# Shaping a minibinder against a bacterial GCN5-related N-acetyltransferase

The target is a bacterial GCN5-related N-acetyltransferase, from a family of enzymes that typically transfer acetyl groups from acetyl-CoA. The site considered here consists mainly of β-strands and neighbouring loops, with a mixture of nonpolar and charged side chains.

Target sequence: MIESETMKQQIRLAASEEELISCAKLMAESEPWITLGRGFEQTRKAVHDTSSDLFISLAGEEFTGFIMVQMQGAFRGYIKSFGIMPSWRGRGIGTSLLSFAESYIFKTSPNVFLCVSSFNTSAQGFYAAHGYETIGELKDYIIDGYSEILMRKSVGPLSGYRGDTVAGN

Starting minibinder, 84 residues: MESIEKHAEPAKVEKEDGKYKIILGYTQRDEKGEKVAEVLQIITKIEKNARFIIEVLKEEFKDNPEMLEAVEKLEKELEELVKQ

Structure prediction before any mutation:
């Protein structure tokens, strides 16, 4: 393998239909969405959800992955969906995307929440390695026989949190 | 929290198979602006995590009096279960 230059990673909001479709295709062709029965029609609808912030990762102009964050709802600071292109896995892109989403969330909330399917042990291990702890389980939530594992990472007490004081360090 | 406009039932904590089950109904707006009723159901094994989940919900709904009242009901129900 010959690499002529270091590709600079860029993380930003998805800005075009083409970028949204890239995220939807990645989901529909990946676990956990395959086992959860989420085909392209469902994932295409998900990427158009205006209540979520959809960030993409690029290496040069090449789409490498995405992370979708929801700052509204019962759990503010929720990672709704997160995927890395198969050819780009194992290169630290997932860690970079996760760190970016955490920084984005921690500006206003001390917690990052997410669910990971019980059958997705690789993702569970990834989050555990990044300081996430299991706090609950949604049994048979999406499909019968599998749980969604609720995990959380915290950087401070919930009461009185103002992320700008934390970010100032 | 504009997607959470009012509390919907239920709001309760149960003990099921030796675990705590936290149940909270709410409404939010979908991508078309239509109200959608949701029910949050979380099962957790230990009291500490149940308390933490409720504290998170109290903070997340601190500016929504109806939802905060529902979450405070969850807290009272947890306390009753743990007194047994």
């Amino acid at each position: 393998m010959i690499e002529s230059e270091t590709m600079k990673q860029q993380i930003r909001l998805a800005a075009s239909e083409e970028e949204l479709i890239s995220c939807a295709k990645l989901m529909a062709e990946s676990e956990p969405w395959i086992t959860l029965g989420r085909g392209f029609e469902q994932t295409r609808k998900a990427v158009h959800d205006t209540s979520s912030d959809l960030f993409i990762s690029l290496a040069g102009e090449e789409f490498t992955g995405f992370i979708m964050v929801q700052m509204q709802g019962a759990f503010r600071g929720y990672i709704k969906s997160f995927g890395i292109m198969p050819s780009w896995r194992g290169r630290g892109i997932g860690t970079s995307l996760l760190s970016f989403a955490e920084s984005y969330i921690f500006k206003t909330s001390p917690n990052v929440f997410l669910c990971v399917s019980s059958f997705n042990t690789s993702a569970q291990g990834f989050y555990a390695a990044h300081g996430y702890e299991t706090i609950g389980e949604l049994k048979d939530y999406i499909i019968d026989g599998y749980s969604e594992i609720l995990m959380r990472k915290s950087v401070g007490p919930l009461s009185g949190y103002r992320g700008d004081t934390v970010a100032g360090n | 929290m504009e997607s959470i406009e009012k509390h919907a039932e239920p709001a309760k904590v149960e003990k099921e198979d030796g675990k705590y089950k936290i149940i909270l109904g709410y409404t939010q707006r979908d991508e078309k602006g239509e109200k959608v009723a949701e029910v949050l159901q979380i099962i957790t094994k230990i009291e500490k995590n149940a308390r933490f989940i409720i504290e998170v919900l109290k903070e997340e709904f601190k500016d929504n009096p109806e939802m905060l009242e529902a979450v405070e009901k969850l807290e009272k129900e947890l306390e009753e279960l743990v007194k047994q």

Every structure and every change in binding described here comes from computation, not from experiment. Each candidate is compared with the parent sequence, meaning the best design so far, and all mutations are in the binder. The first parent sequence is the starting design, which cannot be placed reliably on the target.

## Candidate 1

With Ile43→Glu/Phe52→Met/Val56→Ala, predicted binding is reduced. Position 43 lies in the binder's third strand, and positions 52 and 56 in its first helix. The mutations remove nonpolar bulk, but neither design has a dependable pose, so contacts cannot explain the result. The parent sequence stays.

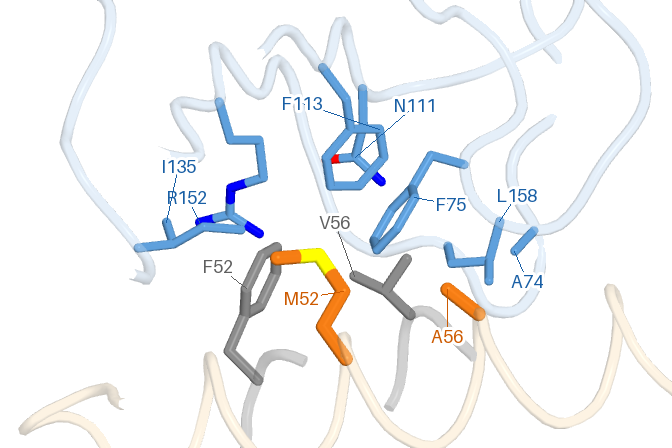
Phe52→Met and Val56→Ala near target Phe75, Phe113 and Ile135, with old side chains gray, new ones orange and target residues blue. In every panel, a dashed line is a polar contact in that particular model; the description keeps to bonds found in a majority of the models.

## Candidate 2

Met1→Tyr/Asn49→Trp/Glu59→Tyr ranks lower and is set aside. Adding aromatic rings at the binder's N-terminus and at two first-helix positions leaves its placement uncertain, with no trustworthy contacts to interpret.

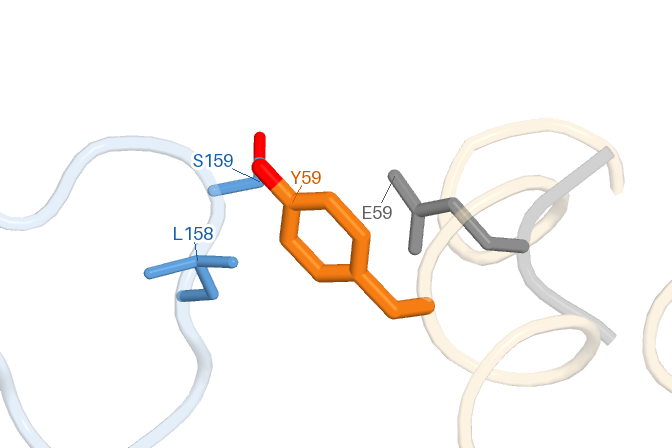
Glu59→Tyr near target Leu158 and Ser159, with the old binder laid onto the new pose.

## Candidate 3

Ile42→Gln/Phe52→Leu/Glu55→Leu is predicted to bind more weakly and is dropped. The third strand gains a polar amide and the first helix gains two leucines. Again no reliable complex emerges to show why.

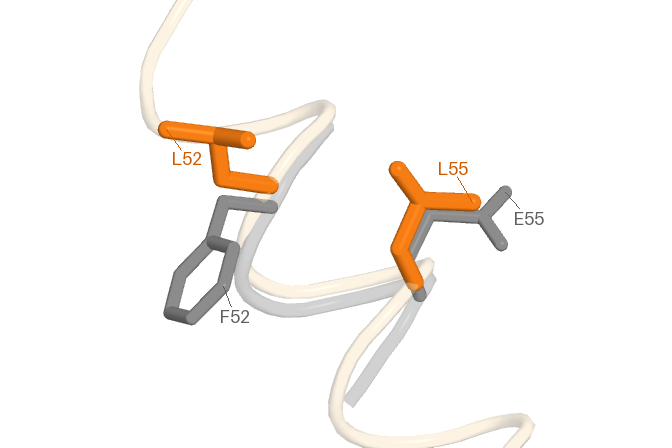
Phe52→Leu and Glu55→Leu, with the old binder laid onto the new pose and no target residue near enough to draw.

## Candidate 4

With Phe52→Met/Leu57→Trp, predicted binding is greatly improved, and this becomes the parent sequence. The binder now takes a definite position, with both new first-helix residues at the interface. Met52 rests against target Ile135 and Arg152. Trp57 lies against target Ala74 and Phe75 and hydrogen-bonds to the Ala74 backbone.

Flexible methionine may fit between a branched side chain and arginine's long stem more easily than a rigid ring does. Tryptophan offers both a broad nonpolar face and an NH donor, which suits a loop presenting nonpolar side chains and accessible backbone. Neither mutation can take sole credit, and Met52 did not suffice in candidate 1.

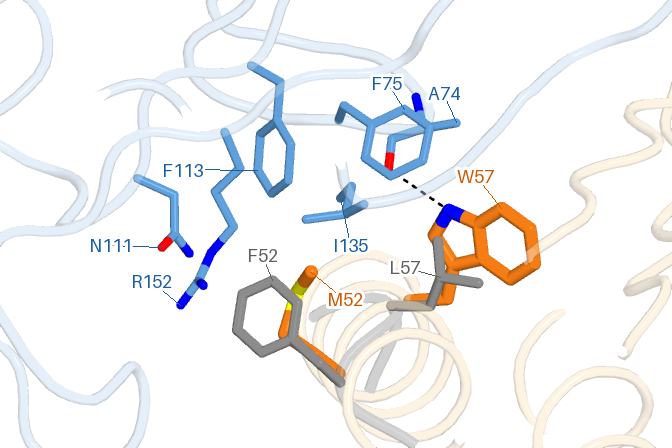
Phe52→Met and Leu57→Trp with target Ala74, Phe75, Ile135 and Arg152.

## Candidate 5

Ser3→Val/Ile43→Leu/Val56→His ranks far lower and is discarded. In the parent sequence, loop residue Ser3 has no lasting target contact, and Val56 meets target Phe113. Binder Ile43 forms a backbone-to-backbone hydrogen bond with target Glu137 and leans on Lys139. The mutant has no reliable placement. Putting polar histidine against a phenyl ring could contribute, but three simultaneous changes leave the cause open.

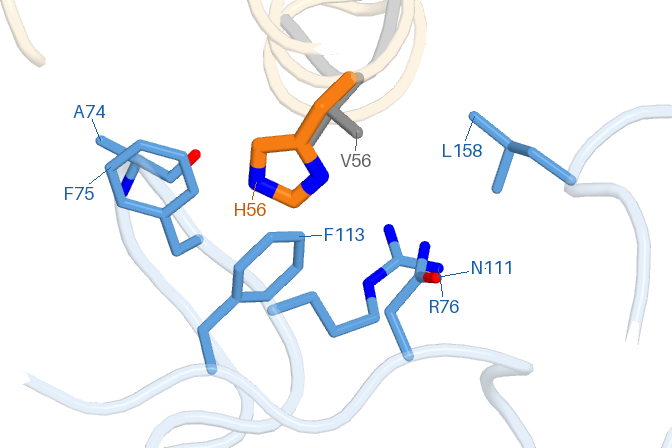
Val56→His near target Ala74, Phe75 and Phe113, with the variant laid onto the parent's pose.

## Candidate 6

Ile43→Leu/Val56→His is predicted to bind much more weakly, so the parent sequence stands. The pose that brought Ile43 to target Glu137 and Val56 to target Phe113 again becomes uncertain. The loss therefore does not require Ser3→Val, although the other two mutations remain entangled.

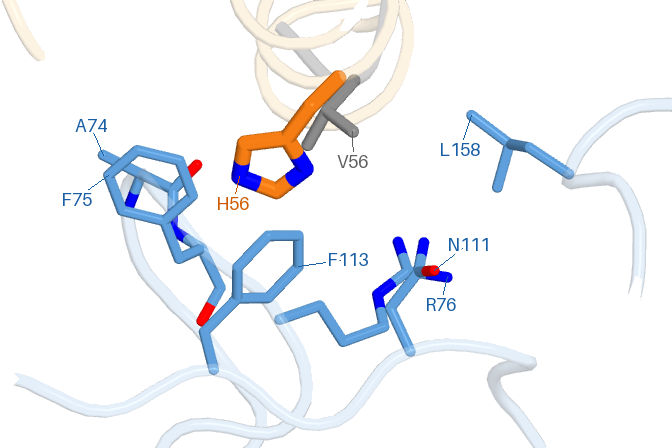
Val56→His overlaid on the parent's pose, among target Phe75, Asn111, Phe113 and Leu158.

## Candidate 7

For Gln41→Pro/Glu60→Val, predicted binding is sharply reduced, and the pair is rejected. Before mutation, Gln41 in the third strand only brushes target Glu137 and Leu138, while Glu60 in the first helix lies against target Arg76 and forms a salt bridge with it. Afterwards the binder cannot be placed with confidence. Proline lacks a backbone NH and may distort the strand, while valine cannot form the salt bridge. Either could matter.

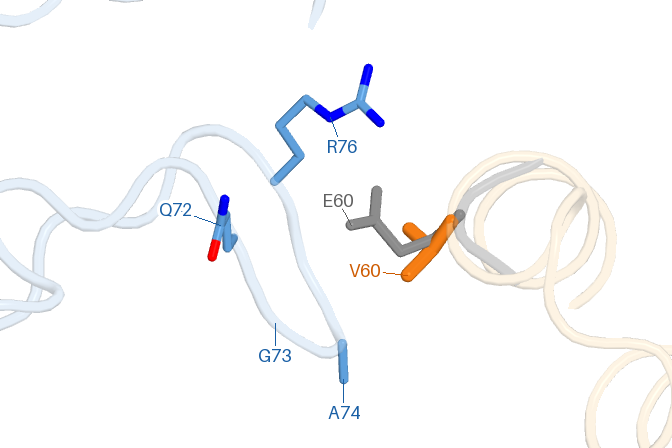
Glu60→Val near target Gln72, Gly73, Ala74 and Arg76, with the variant laid onto the parent's pose.

## Candidate 8

Gln41→Pro/Ile43→Leu ranks much lower and is not kept. Both positions lie on the strand that runs beside target Glu137 to Lys139, and no dependable pose survives the change. Proline is common to this candidate and the previous one, which supports, without proving, the idea that it disturbs strand pairing.

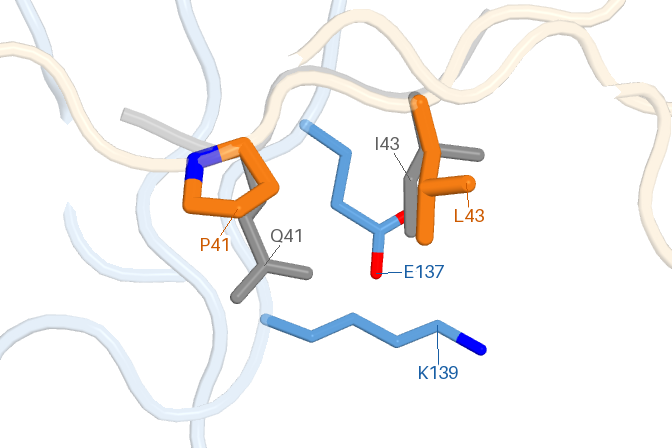
Ile43→Leu and Gln41→Pro overlaid on the parent's pose beside target Glu137 and Lys139.

## Candidate 9

Ile43→Leu/Ile46→Glu/Glu60→Val is predicted to bind more tightly, and all three mutations enter the parent sequence. Leu43 preserves the backbone hydrogen bond to target Glu137 and the contact with Lys139. Loop position 46 has no persistent target contact before or after. Val60 gives up the salt bridge and only grazes target Gly73, Ala74 and Arg76.

Elsewhere, binder Thr44 gains a hydrogen bond to the backbone of target Ile135, binder Lys19 no longer sits near the like-charged target Lys139, and binder Ile42 loses contact with target Gly136. The added bond and eased repulsion plausibly outweigh the losses, though no single mutation can be credited. Since Leu43 and Val60 are acceptable here, proline becomes the likelier culprit in candidates 7 and 8.

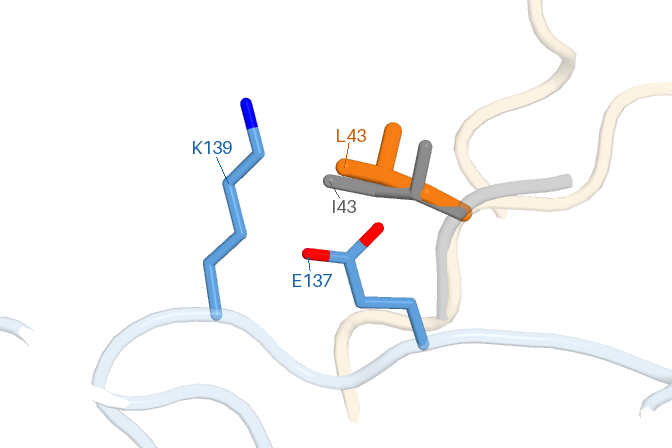
Ile43→Leu beside target Glu137 and Lys139.

## Candidate 10

With Ser3→Val/Val56→His, predicted binding is essentially unchanged, and the parent sequence is retained. Position 3 still makes no steady contact. His56 keeps valine's contact with target Phe113, adds Phe75 and hydrogen-bonds to the Ala74 backbone, while binder Ile4 reaches target Gly73. The cost of burying a polar ring may offset these gains.

This sequence differs from candidate 5 only by Glu46 and Val60, yet fares far better. How a set of mutations performs evidently depends on the surrounding sequence.

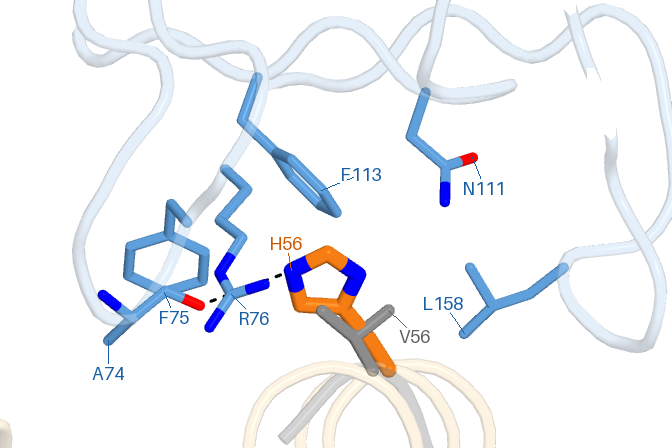
Val56→His with target Ala74, Phe75 and Phe113.

## Candidate 11

Glu31→Arg/Leu43→Ala/Asn49→Ile ranks far lower and is abandoned. In the parent sequence, loop residue Glu31 is near the like-charged target Asp49, Leu43 lies along target Glu137 and Lys139, and Asn49 touches target Ile135. Arginine should relieve the repulsion, yet the complex loses its defined arrangement. One possible cause is that alanine is too short to replace leucine against Lys139.

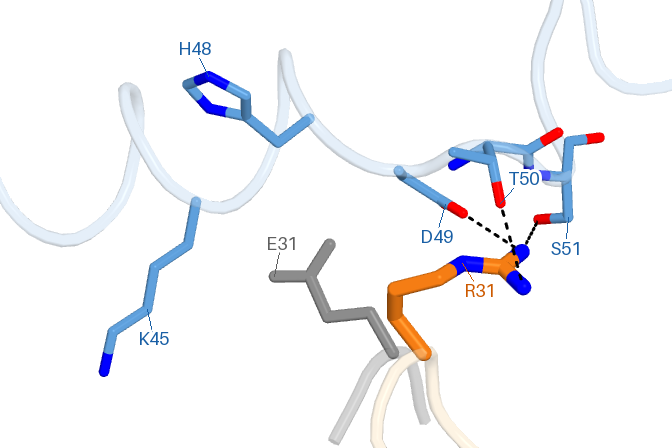
Glu31→Arg near target Lys45, His48 and Asp49.

## Candidate 12

Ile42→Asn/Met52→Gln/Trp57→Tyr is predicted to bind far more weakly and is not carried forward. In the parent sequence, Ile42 nestles among target Phe75, Leu138 and Leu150, and Met52 among target Phe113, Ile135 and Arg152. Trp57 holds the target's Ala74–Phe75 loop. The mutant has no credible pose. Amides are probably poor partners for these largely nonpolar patches, and tyrosine cannot reproduce tryptophan's geometry, but the three effects are not separable.

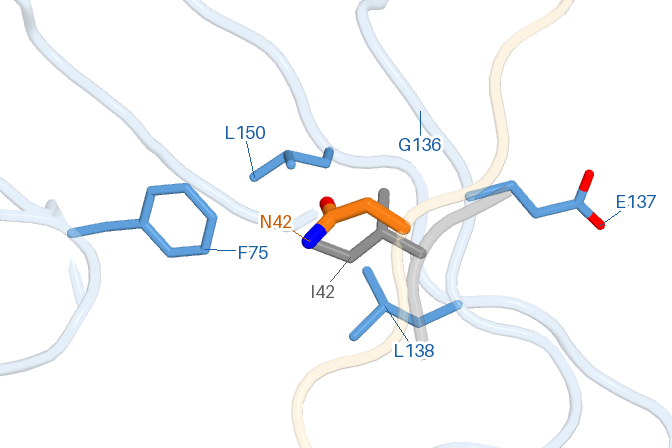
Ile42→Asn among target Phe75, Leu138 and Leu150, with the variant laid onto the parent's pose.

## Candidate 13

After Met52→Phe/Glu55→Ala/Glu59→Lys, predicted binding is greatly reduced, and the parent sequence remains. Met52 had occupied the target's Phe113, Ile135 and Arg152 patch, while Glu59 rested on target Leu158 and Glu55 skimmed it. Now the binder shifts, and none of the three positions holds a steady contact. Binder Leu40, Ile42 and Val56 also lose target Tyr141, Leu150 and Phe113, respectively.

Trp57 is still present, so it cannot preserve the interface by itself. The result fits a preference for methionine at 52, although the two glutamate replacements may contribute.

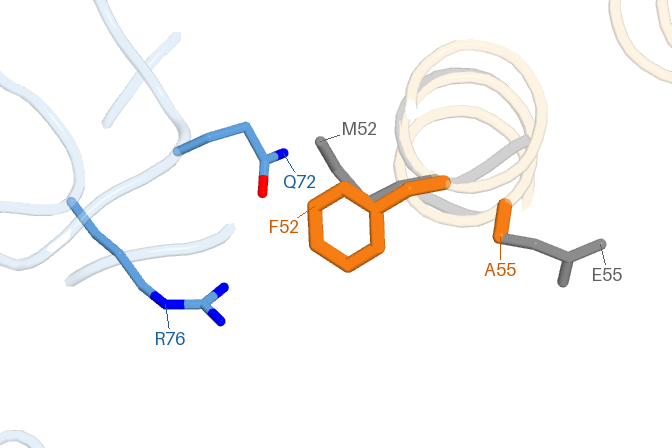
Met52→Phe and Glu55→Ala near target Gln72 and Arg76, with the old binder laid onto the new pose.

## Candidate 14

Glu31→Lys/Leu43→Val ranks lower and is passed over. Lys31 replaces the like-charge approach to target Asp49 with a hydrogen bond to the backbone of target His48. Val43 keeps the backbone bond to target Glu137 but loses the contact with Lys139. Since the change at 31 looks chemically favorable, the shorter side chain at 43 is the more plausible cause, in line with candidate 11.

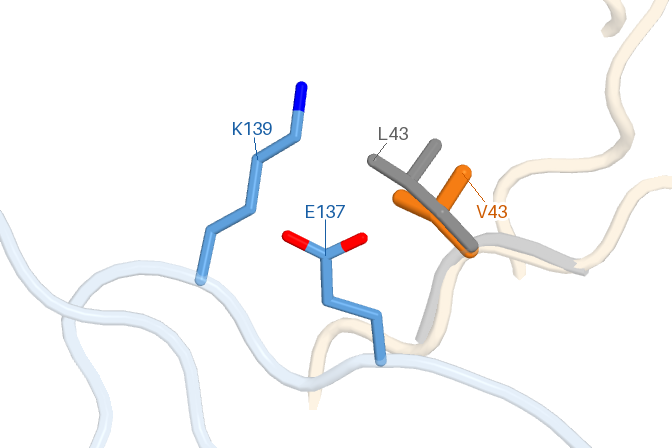
Leu43→Val beside target Glu137 and Lys139.

## Candidate 15

With Gln41→Gly/Glu55→Gln, predicted binding is reduced, and neither mutation is kept. Both positions retain their glancing contacts, 41 with target Glu137 and Leu138 and 55 with target Leu158. Binder Leu43 gains packing against target Glu137, but binder Leu40 parts from target Tyr141. Flexible glycine may loosen the strand, which suggests that position 41 matters more for backbone shape than for direct contact.

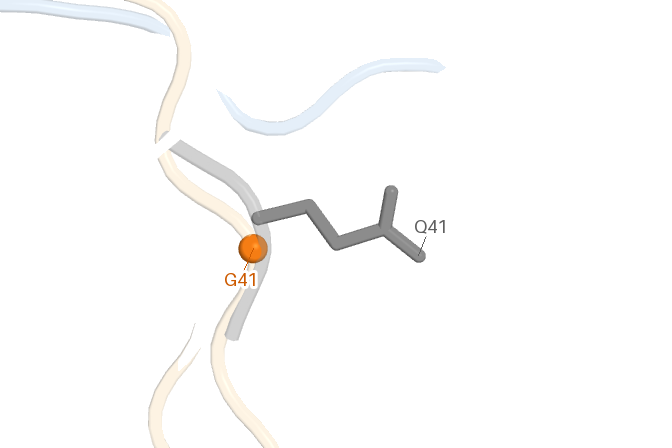
Gln41→Gly, with no target residue close enough to draw.

## Candidate 16

Glu55→Tyr/Trp57→Tyr ranks far below the parent sequence, which stays. Glu55 had only a marginal contact with target Leu158, whereas Trp57 covered target Ala74 and Phe75 and bonded to the Ala74 backbone. With two tyrosines, placement becomes unreliable. As in candidate 12, losing tryptophan is a likely cause, though added bulk at 55 cannot be excluded.

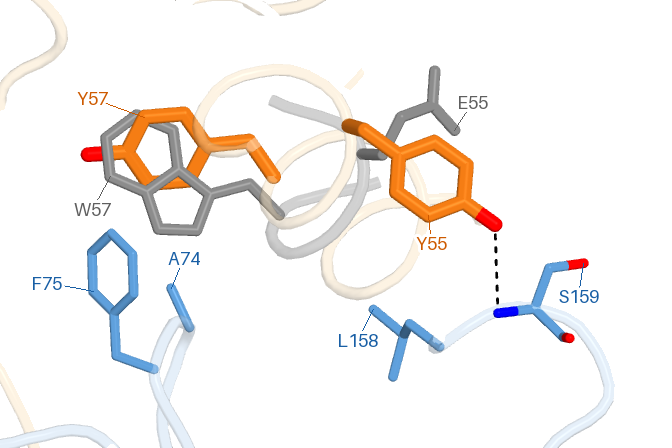
Trp57→Tyr and Glu55→Tyr with target Ala74, Phe75, Leu158 and Ser159.

## Candidate 17

Glu38→Ile/Asn49→Ile/Val56→Trp is predicted to bind more weakly and is not adopted. Third-strand position 38 has no stable target contact either way, and Ile49 touches target Ile135 as asparagine did. Where Val56 met only target Phe113, Trp56 also reaches Phe75, Arg76, Asn111 and Leu158 and hydrogen-bonds to the Ala74 backbone. However, binder Met52 loses target Phe113. The large ring may crowd its neighbour, and the extra contacts do not translate into a higher rank.

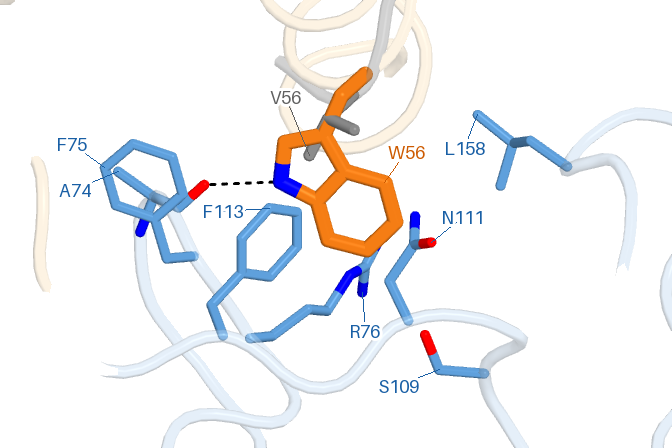
Val56→Trp among target Ala74, Phe75, Arg76, Asn111, Phe113 and Leu158.

## The resulting design

Candidate 9 is the best overall, carrying Ile43→Leu/Ile46→Glu/Phe52→Met/Leu57→Trp/Glu60→Val relative to the start. It ranks far higher than the starting design, and its interface is predicted with confidence.

Final sequence: MESIEKHAEPAKVEKEDGKYKIILGYTQRDEKGEKVAEVLQILTKEEKNARMIIEVWKEVFKDNPEMLEAVEKLEKELEELVKQ

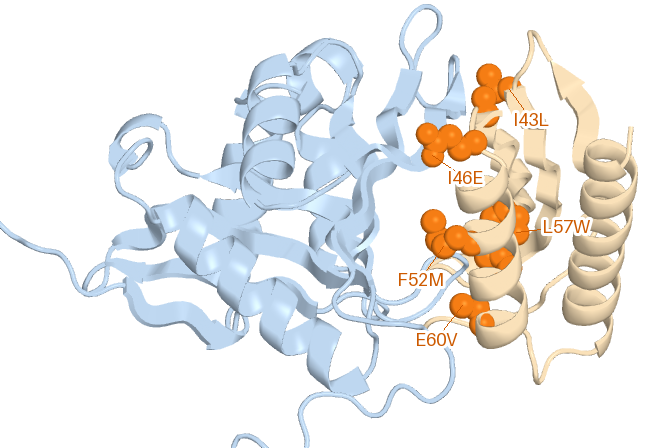
The whole final complex, with the target pale blue, the binder pale orange and side chains that differ from the start as orange spheres.

## What this target wants from a binder

The predictions favor a strand and a helix working together. On the binder's strand, Leu43 pairs its backbone with target Glu137 and is long enough to reach Lys139, while Thr44 hydrogen-bonds to the backbone of target Ile135. Nonpolar Ile42 sits among target Phe75, Leu138 and Leu150, and Leu40 meets target Tyr141. From the binder's second strand, Lys19 adds a salt bridge to target Glu137.

On the helix, the predictions favor flexible, nonpolar methionine at 52 against target Phe113, Ile135 and Arg152, and tryptophan at 57 to cover and hydrogen-bond to the target's Ala74–Phe75 loop. Binder Tyr26 and Phe61 also contact Ala74. A compact valine is enough at 56, and a salt bridge from position 60 appears dispensable.

The changes to avoid are inferred from combined mutations. They are proline or glycine at 41, a shorter side chain at 43, polar amides at 42 and 52, phenylalanine at 52, tryptophan at 56 and tyrosine at 57. Overall, the predictions favor preserving the strand pairing and the fit of Met52 and Trp57 over simply adding contacts.